# Designing a minibinder against a bacterial CBS domain-containing protein

Target sequence: MQVKGLTPDDFAINHPAGQLGKRLTLKVADLMHSGADNPTIAGGAVWMDIVKRISDGGLGAVNIVDDAGRLAGIITDGDLRRAIQRLDPSALASLRCDEIMTRNPTVAHPELLAYDALQLMEDRPSQISVLPVVDEDRVCVGLIRLHDIVRSGL

Starting binder sequence: MSSSERRRSLREEARLQLKLLIRFAARSFGRAAGDAEDELDYFFDFDNDDFLDFFRDNFLRRYVPEDSDFRQAFDRFLNYFRRQLAAA

Modelled complex:
């Protein structure tokens, strides 16, 4: 039934594709941090480089990449906290990314549905709050957080 | 690198790491991190080491339980920064 006086936006709001439609259409690429907002650092970088990059990025994690831009690992705020609790500050000063990073993190792909990425984060034995995003060649193209998916209304 | 440049670099590194510690403690002990970070930056802007005393007296001692694993790690960091800056 066509209702007179409704705008296209009114139909979008009231369309049956509300919450269910988001589950079927929103993709990781729609919600991920990419380009200049994708926080990356090289595996040979040291502790203060990690601290600066994670602080500047503001996302609580950094993607570790090789010379070809392929994902080598991820470091999170939790990893920094554990390193601080475990190591003396002098040992931290020379600590490299590749010594503390998670080498084989769970990843997402840009075309993966955001709802499926949410399930990956919640269904693990240890909850995961952030995923690197990689393309078909394992080039790191972004970062997606549980927070980003939750804010989308899924 | 001049002695003055080295000291400025060490002070900035201390500031960034102390702000990380504030955030970690805030998540663990339910304190507002933003106010403490802003106040740390206020004391940092004086060209001296008073921001370290702020961290010890106005954050660490007041909000981080003395018997926590966090307290020992934070004390090690604070002592390290004091030694590095004194030597610079």
């Amino acid at each position: 039934m066509q209702v007179k006086g409704l705008t296209p936006d009114d139909f979008a709001i009231n369309h049956p594709a509300g919450q269910l439609g988001k589950r079927l259409t929103l993709k990781v690429a729609d919600l991920m941090h990419s380009g200049a907002d994708n926080p990356t650092i090289a595996g040979g970088a040291v502790w203060m480089d990690i601290v600066k990059r994670i602080s500047d990025g503001g996302l609580g994690a950094v993607n570790i990449v090789d010379d070809a831009g392929r994902l080598a690992g991820i470091i999170t705020d939790g990893d920094l906290r554990r390193a601080i609790q475990r190591l003396d500050p002098s040992a931290l000063a020379s600590l490299r990314c590749d010594e503390i990073m998670t080498r084989n993190p769970t990843v997402a792909h840009p075309e993966l549905l955001a709802y499926d990425a949410l399930q990956l984060m919640e269904d693990r034995p240890s909850q995961i709050s952030v995923l690197p995003v990689v393309d078909e060649d394992r080039v790191c193209v972004g970062l997606i957080r549980l927070h980003d998916i939750v804010r989308s209304g899924l | 690198m001049s002695s003055s440049e080295r000291r400025r670099s060490l002070r900035e590194e201390a500031r960034l790491q102390l702000k990380l510690l504030i955030r970690f403690a805030a998540r663990s002990f339910g304190r507002a991190a933003g106010d403490a970070e802003d106040e740390l930056d206020y004391f940092f802007d004086f060209d001296n080491d008073d921001f370290l005393d702020f961290f010890r007296d106005n954050f660490l001692r007041r909000y981080v339980p003395e018997d926590s694993d966090f307290r020992q790690a934070f004390d090690r960091f604070l002592n390290y920064f004091r030694r590095q800056l004194a030597a610079a």

All structures and binding effects described here were inferred by computation, not observed in experiments.

## Step 1: F77Q

The binder's F77, on helix 4, packed against the target's I84, P89 and L92. Changing it to glutamine seemed to help predicted binding, and F77Q joined the baseline, the best design so far.

Q77 touched only P89. The binder's R76 lost its salt bridge to target D88, while Q17 shifted its packing from target M48 to W47 and R27 settled against target D77. Removing the bulky ring may have let helix 1 seat better.

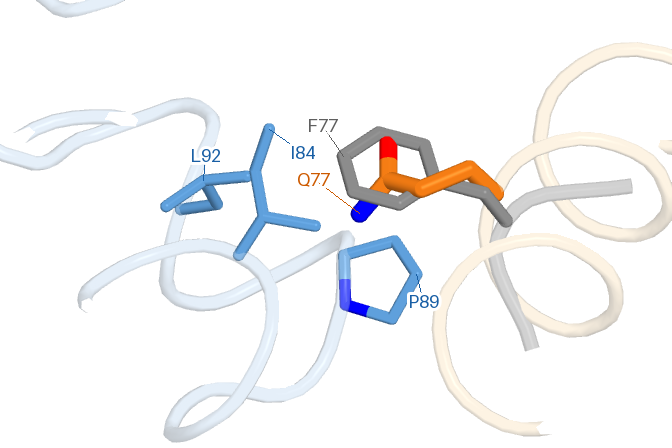
F77Q beside target I84, P89 and L92, with the old side chain gray, the new one orange and target residues blue. The close-ups each come from a single predicted structure, whose polar contacts are dashed; some don't hold up in repeat predictions, and the text doesn't count them.

## Step 2: F70L and Y80F

On binder helix 4, F70 lay against target R81 and Q85, and Y80 against target P89 and S90. The double variant kept its predicted affinity, and the baseline stayed.

Both replacements held the same partners, suggesting that neither the ring at 70 nor the hydroxyl at 80 was essential.

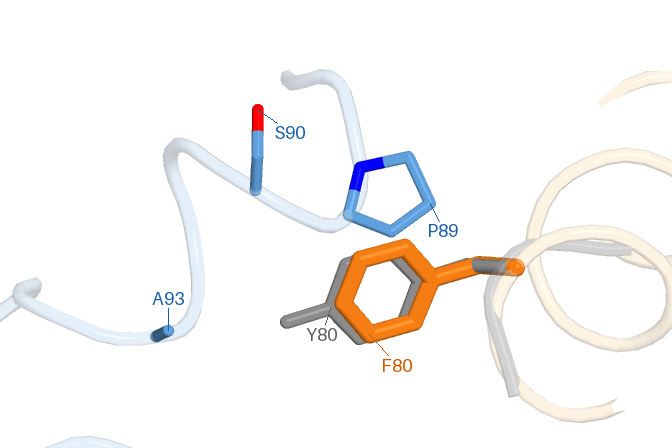
Y80F near target P89, S90 and A93.

## Step 3: S9Q and F74M

Neither S9, on binder helix 1, nor F74, on helix 4, touched the target steadily. The pair deserved a look because it improved predicted binding, and both mutations entered the baseline.

The new residues made no steady contact either, and binder A73 lost its packing on target Q85. The contacts did not explain the gain, and neither mutation could be credited alone.

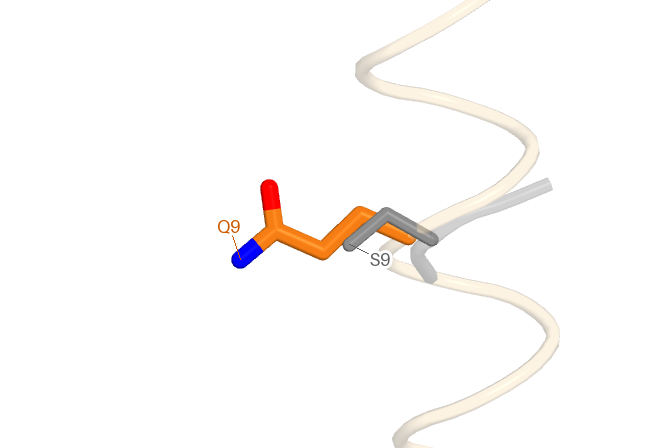
S9Q, with no target residue close enough to draw.

## Step 4: L20M and A73Y

The binder's L20, on helix 1, packed on target V51 and L80, while A73, on helix 4, met target I84. When evaluated, the two mutations hurt predicted binding severely and were dropped.

M20 additionally reached target W47, and Y73 reached Q85, so extra contacts did not ensure a better fit. A tyrosine may have crowded the space that held alanine, though methionine could also have contributed.

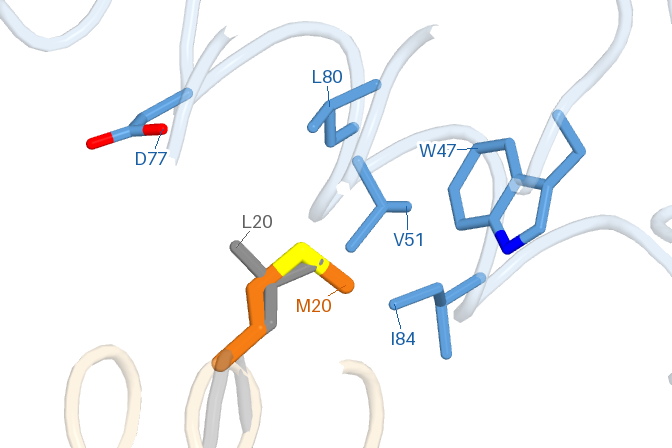
L20M among target W47, V51, D77, L80 and I84.

## Step 5: E13M and A73T

Binder E13, on helix 1, rested on target M48, and A73 on target I84. On this prediction, the pair would make binding much weaker, so the baseline stood.

Both positions kept their partners, but binder R76 left target P89. Threonine branches close to the backbone and suits helices less well than alanine, so it may have disturbed helix 4. The share due to E13M was unknown.

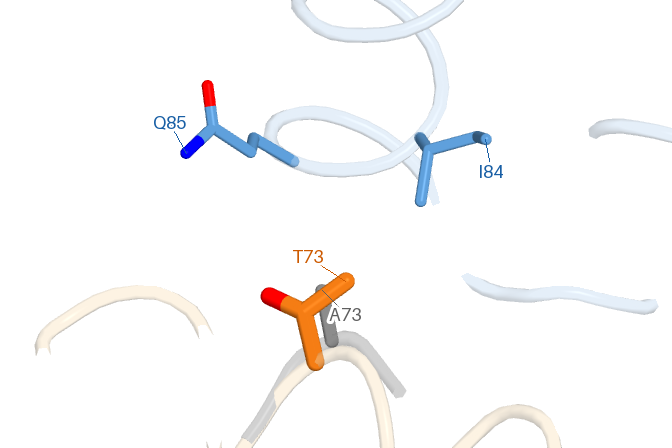
A73T beside target I84 and Q85.

## Step 6: F70I and A73T

In the baseline, binder F70 packed on target R81, and A73 on target I84. The computed verdict on this pair was probable impairment, and it was discarded.

I70 only grazed target Q85, while T73 stayed on I84. Binder R27 lost its packing on target D77, and R76 again left P89. That repeated loss cast suspicion on A73T, although it was never tested alone.

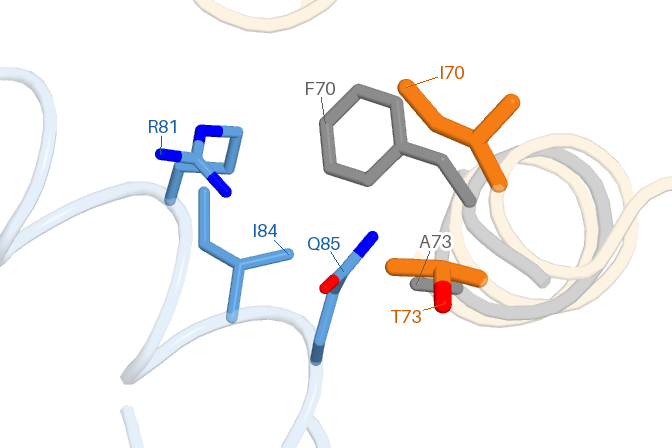
A73T and F70I near target R81, I84 and Q85.

## Step 7: R27E and F54A

Binder R27, on helix 1, packed on target D77 and formed a salt bridge with it; F54, on helix 3, had no steady target contact. The change seemed to hurt predicted binding and was not kept.

E27 formed a salt bridge with target R81 but placed a negative charge near D77. Repulsion was a plausible cause. A54 remained off the interface, though losing a ring there might have loosened the binder's fold.

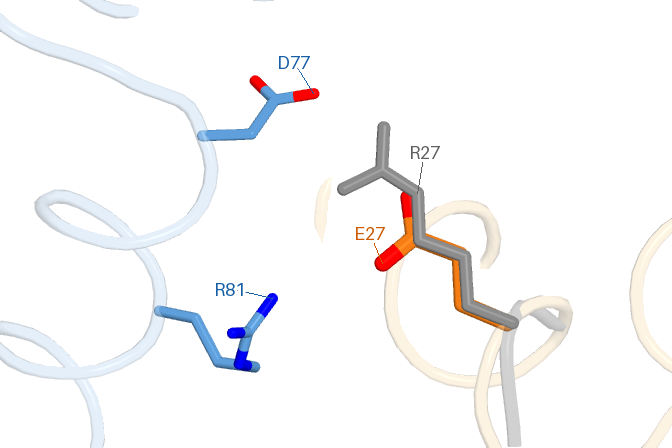
R27E near target D77 and R81.

## Step 8: Q17N

Binder Q17, on helix 1, both hydrogen-bonded to target W47 and packed against it. The Q17N variant lost predicted affinity, so glutamine stayed.

The shorter N17 kept the hydrogen bond but packed on target I84 instead. Binder F24 and A73 both lost I84, among other shifts. The hydrogen bond alone was apparently insufficient; packing against W47 from this position probably mattered too.

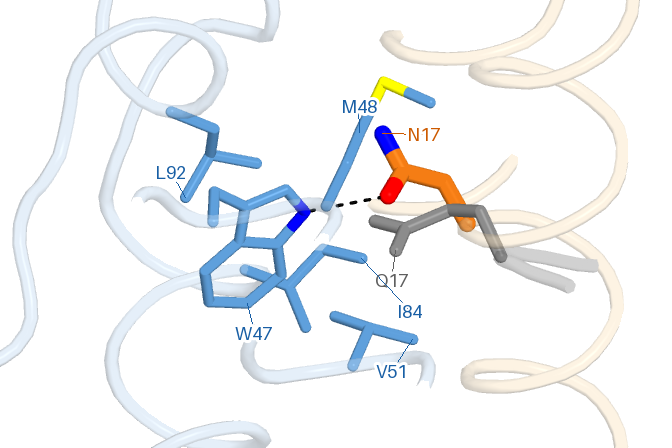
Q17N among target W47, M48, V51, I84 and L92.

## Step 9: L18F

L18, on binder helix 1, had no steady target partner. L18F was instructive because it left predicted binding about level, and it was not adopted.

F18 found no partner either, although binder F70 gained contact with target Q85. The added bulk presumably lay outside the interface.

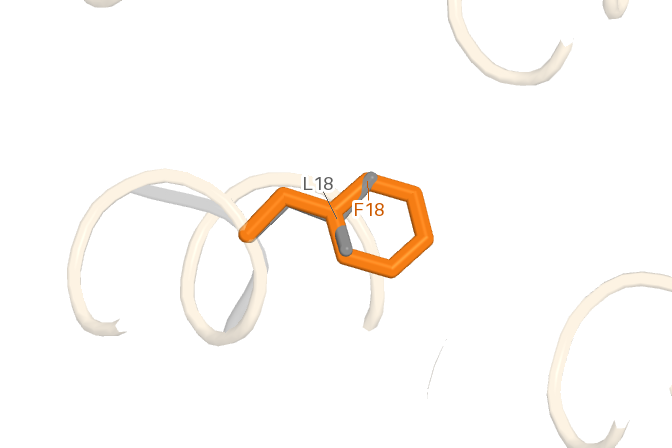
L18F, with no target residue within drawing range.

## Step 10: Q17L and F54Y

Binder Q17 held target W47 by packing and a hydrogen bond, whereas F54 lay off the interface. In the computed evaluation, the pair neither helped nor hurt binding appreciably, and the baseline remained.

L17 gave up the hydrogen bond but packed on target W47 and V51; Y54 made no steady contact. Binder R23 traded its salt bridge with target D77 for a hydrogen bond to S55, and L16 left target M48. Nonpolar packing may have compensated for the lost polar bond at 17.

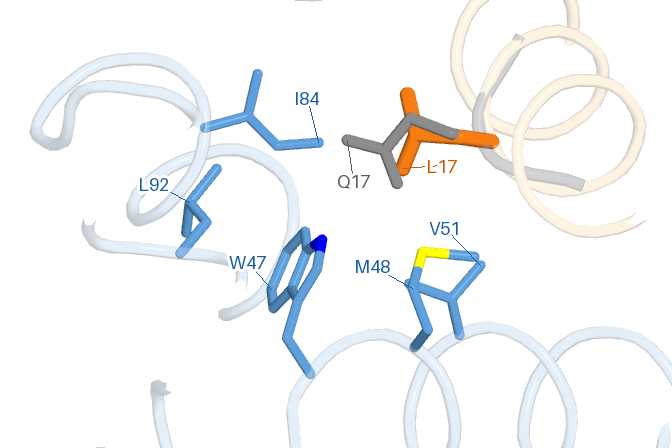
Q17L among target W47, M48, V51, I84 and L92.

## Step 11: S4A

S4, near the start of binder helix 1, made no steady target contact. By this prediction, S4A would make binding essentially no different, so serine was retained.

A4 also stayed clear of the target, which likely explained the indifference.

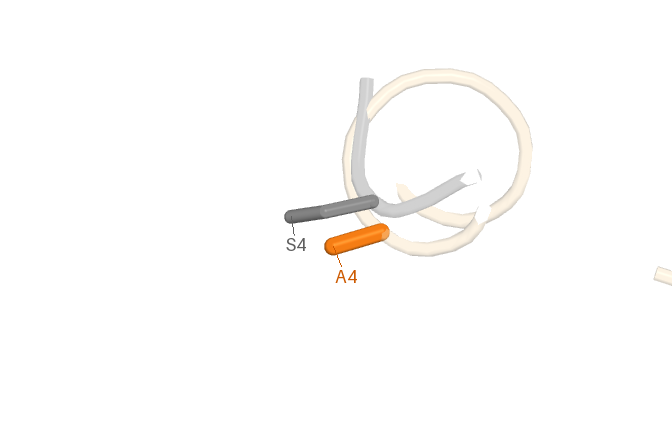
S4A, with no target residue near enough to show.

## Step 12: Q17N and L20K

Binder Q17 engaged target W47, and L20 sat on target V51 and L80. The predicted result was a probable large impairment, and the pair was rejected.

No reliable bound arrangement emerged, so new contacts could not be assigned. Q17N alone had cost less, suggesting that lysine added a penalty by bringing charge onto a hydrophobic patch.

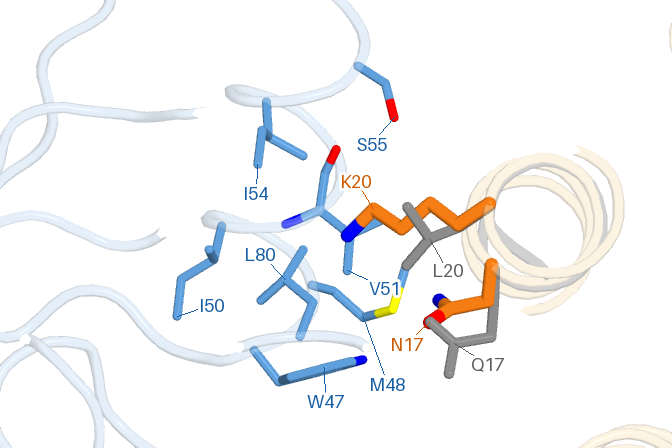
L20K and Q17N laid onto the earlier design's pose, near target W47, M48, I50, V51, I54, S55 and L80.

## Step 13: Q77F

Binder Q77 touched only target P89. Restoring phenylalanine seemed to hurt predicted binding, and glutamine was kept.

F77 regained target I84 and L92, but binder Q17 shifted its packing from target W47 back to M48, and R76 left P89. This mirrored step 1 and supported the inference that the ring's local contacts came at a cost elsewhere.

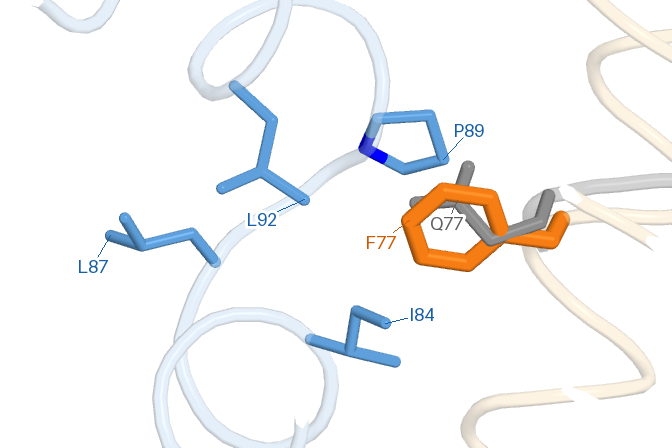
Q77F near target I84, L87, P89 and L92.

## Step 14: F24L and R76H

Binder F24, on helix 1, spanned target D77, L80, R81 and I84, while R76, on helix 4, packed on target P89. This variant roughly kept its predicted affinity and did not replace the baseline.

L24 retained only D77 and R81, and H76 scarcely reached P89. New contacts, from binder R23 to target S55 and from F70 and A73 to target Q85, may have offset the losses.

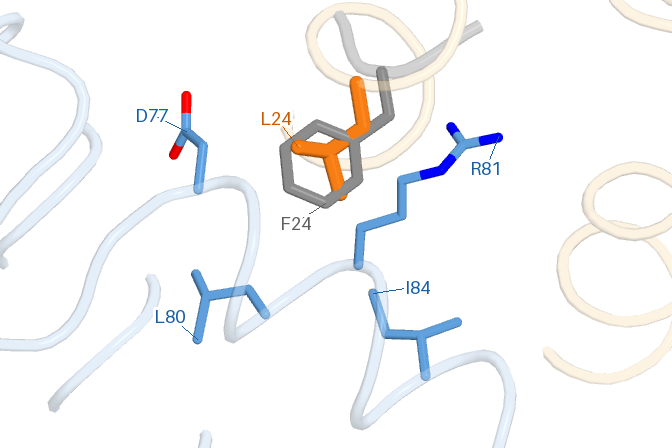
F24L beside target D77, L80, R81 and I84.

## Step 15: Q17L and F24W

Binder Q17 lay on target W47, and F24 on target D77, L80, R81 and I84. The combination merited attention because it impaired predicted binding; it was set aside.

W24 kept those partners, but L17 packed only on target V51. Binder L20 lost target V51 and L80, and L16 lost M48. Since Q17L had been tolerated alongside F54Y, the larger tryptophan may have pushed helix 1 out of place.

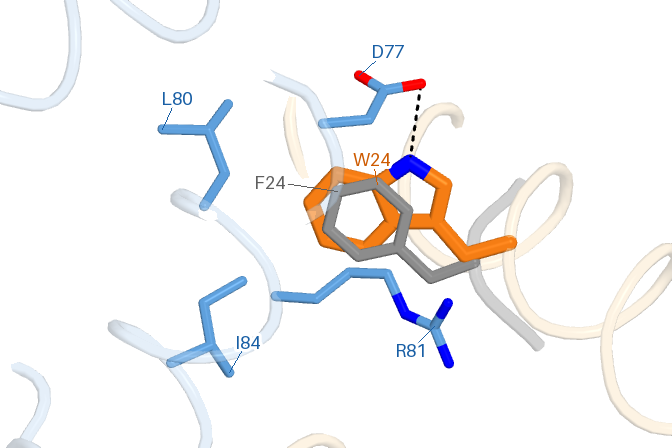
F24W beside target D77, L80, R81 and I84.

## Step 16: S28D

S28, on binder helix 1, lacked a steady target contact. When modelled, S28D neither helped nor hurt binding noticeably, and it was not carried forward.

D28 formed a salt bridge with target R81, which also gained a backbone hydrogen bond with binder F24. Such bonds may barely repay the cost of displacing water from charged groups.

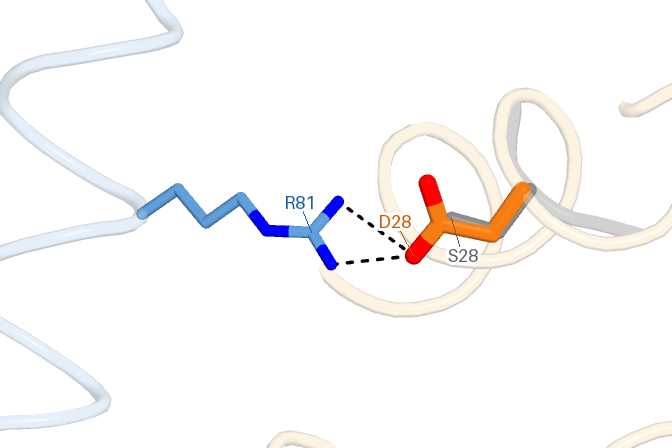
S28D next to target R81.

## Step 17: Q77N

Binder Q77 rested against target P89. On this prediction, Q77N would leave binding about as strong, so the baseline held.

N77 kept that contact. Both amides fared better than phenylalanine, suggesting that a smaller polar side chain mattered more than its exact length.

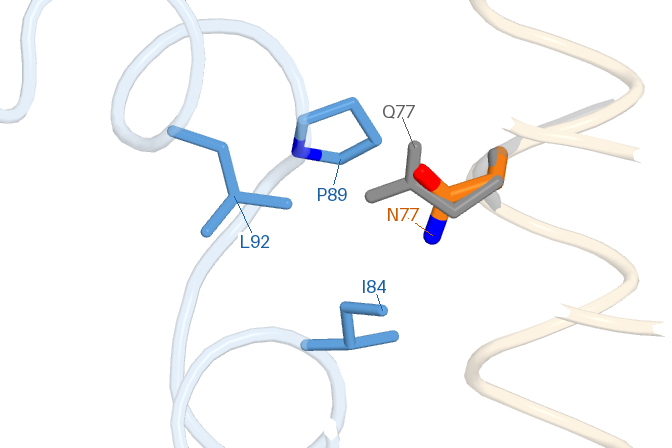
Q77N near target I84, P89 and L92.

## Step 18: L16W

Binder L16, on helix 1, packed on target M48 and K52. The prediction for L16W was a probable wash, and leucine stayed.

W16 kept K52 and exchanged M48 for S55, while binder Q17 picked up M48. The site apparently had room for the ring but offered it no net benefit.

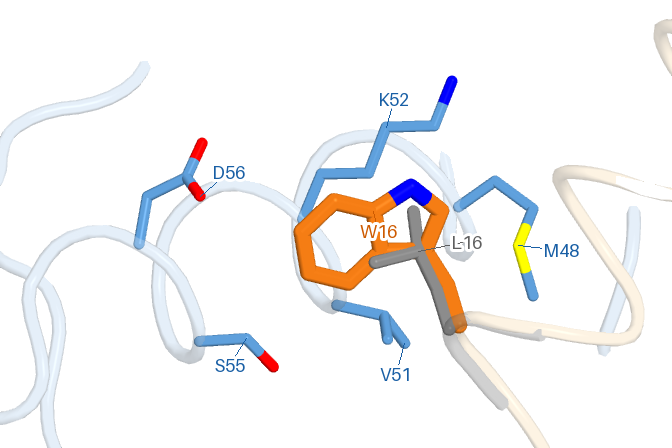
L16W near target M48, V51, K52, S55 and D56.

## The resulting design

The best design carried S9Q, F74M and F77Q. Its predicted binding was far better than the starting binder's, and its interface was modelled with confidence.

Final binder sequence: MSSSERRRQLREEARLQLKLLIRFAARSFGRAAGDAEDELDYFFDFDNDDFLDFFRDNFLRRYVPEDSDFRQAMDRQLNYFRRQLAAA

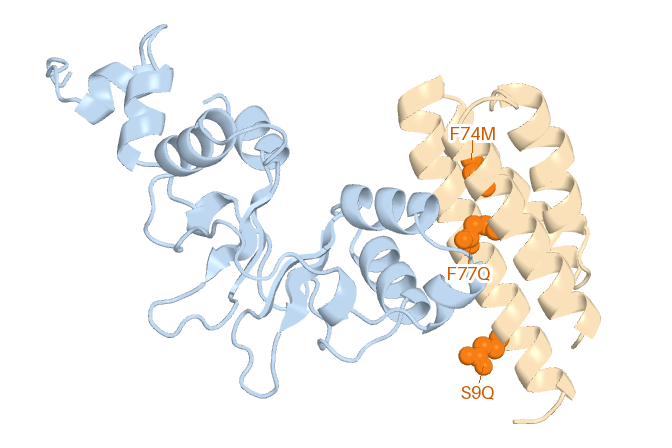
The final complex, with the target pale blue, the binder pale orange and side chains that differ from the start as orange spheres.

## What this target wants from a binder

The predictions favored a binder whose helices 1 and 4 covered the target's helical, largely hydrophobic patch. On helix 1, that meant glutamine at 17 packing on and hydrogen-bonding to target W47, leucine at 20 on target V51 and L80, and leucine at 21 on target I84. Phenylalanine suited 24, where leucine also appeared tolerable. Binder E13 and L16 covered target M48, while R23 and R27 supplied positive charge opposite target D77.

On helix 4, they favored alanine at 73 against target I84 and a polar amide at 77 beside target P89. Binder F70 on target R81, and R76 and Y80 on target P89, completed the interface but tolerated some substitution. Q9 and M74 helped as a pair without steady target contact.

The clearest choices to avoid were phenylalanine at 77 and asparagine at 17. Paired mutations also argued, less directly, against lysine at 20, tryptophan at 24, negative charge at 27 and larger side chains at 73. Overall, the predictions rewarded the fit of both helices together more than extra contacts at any one position.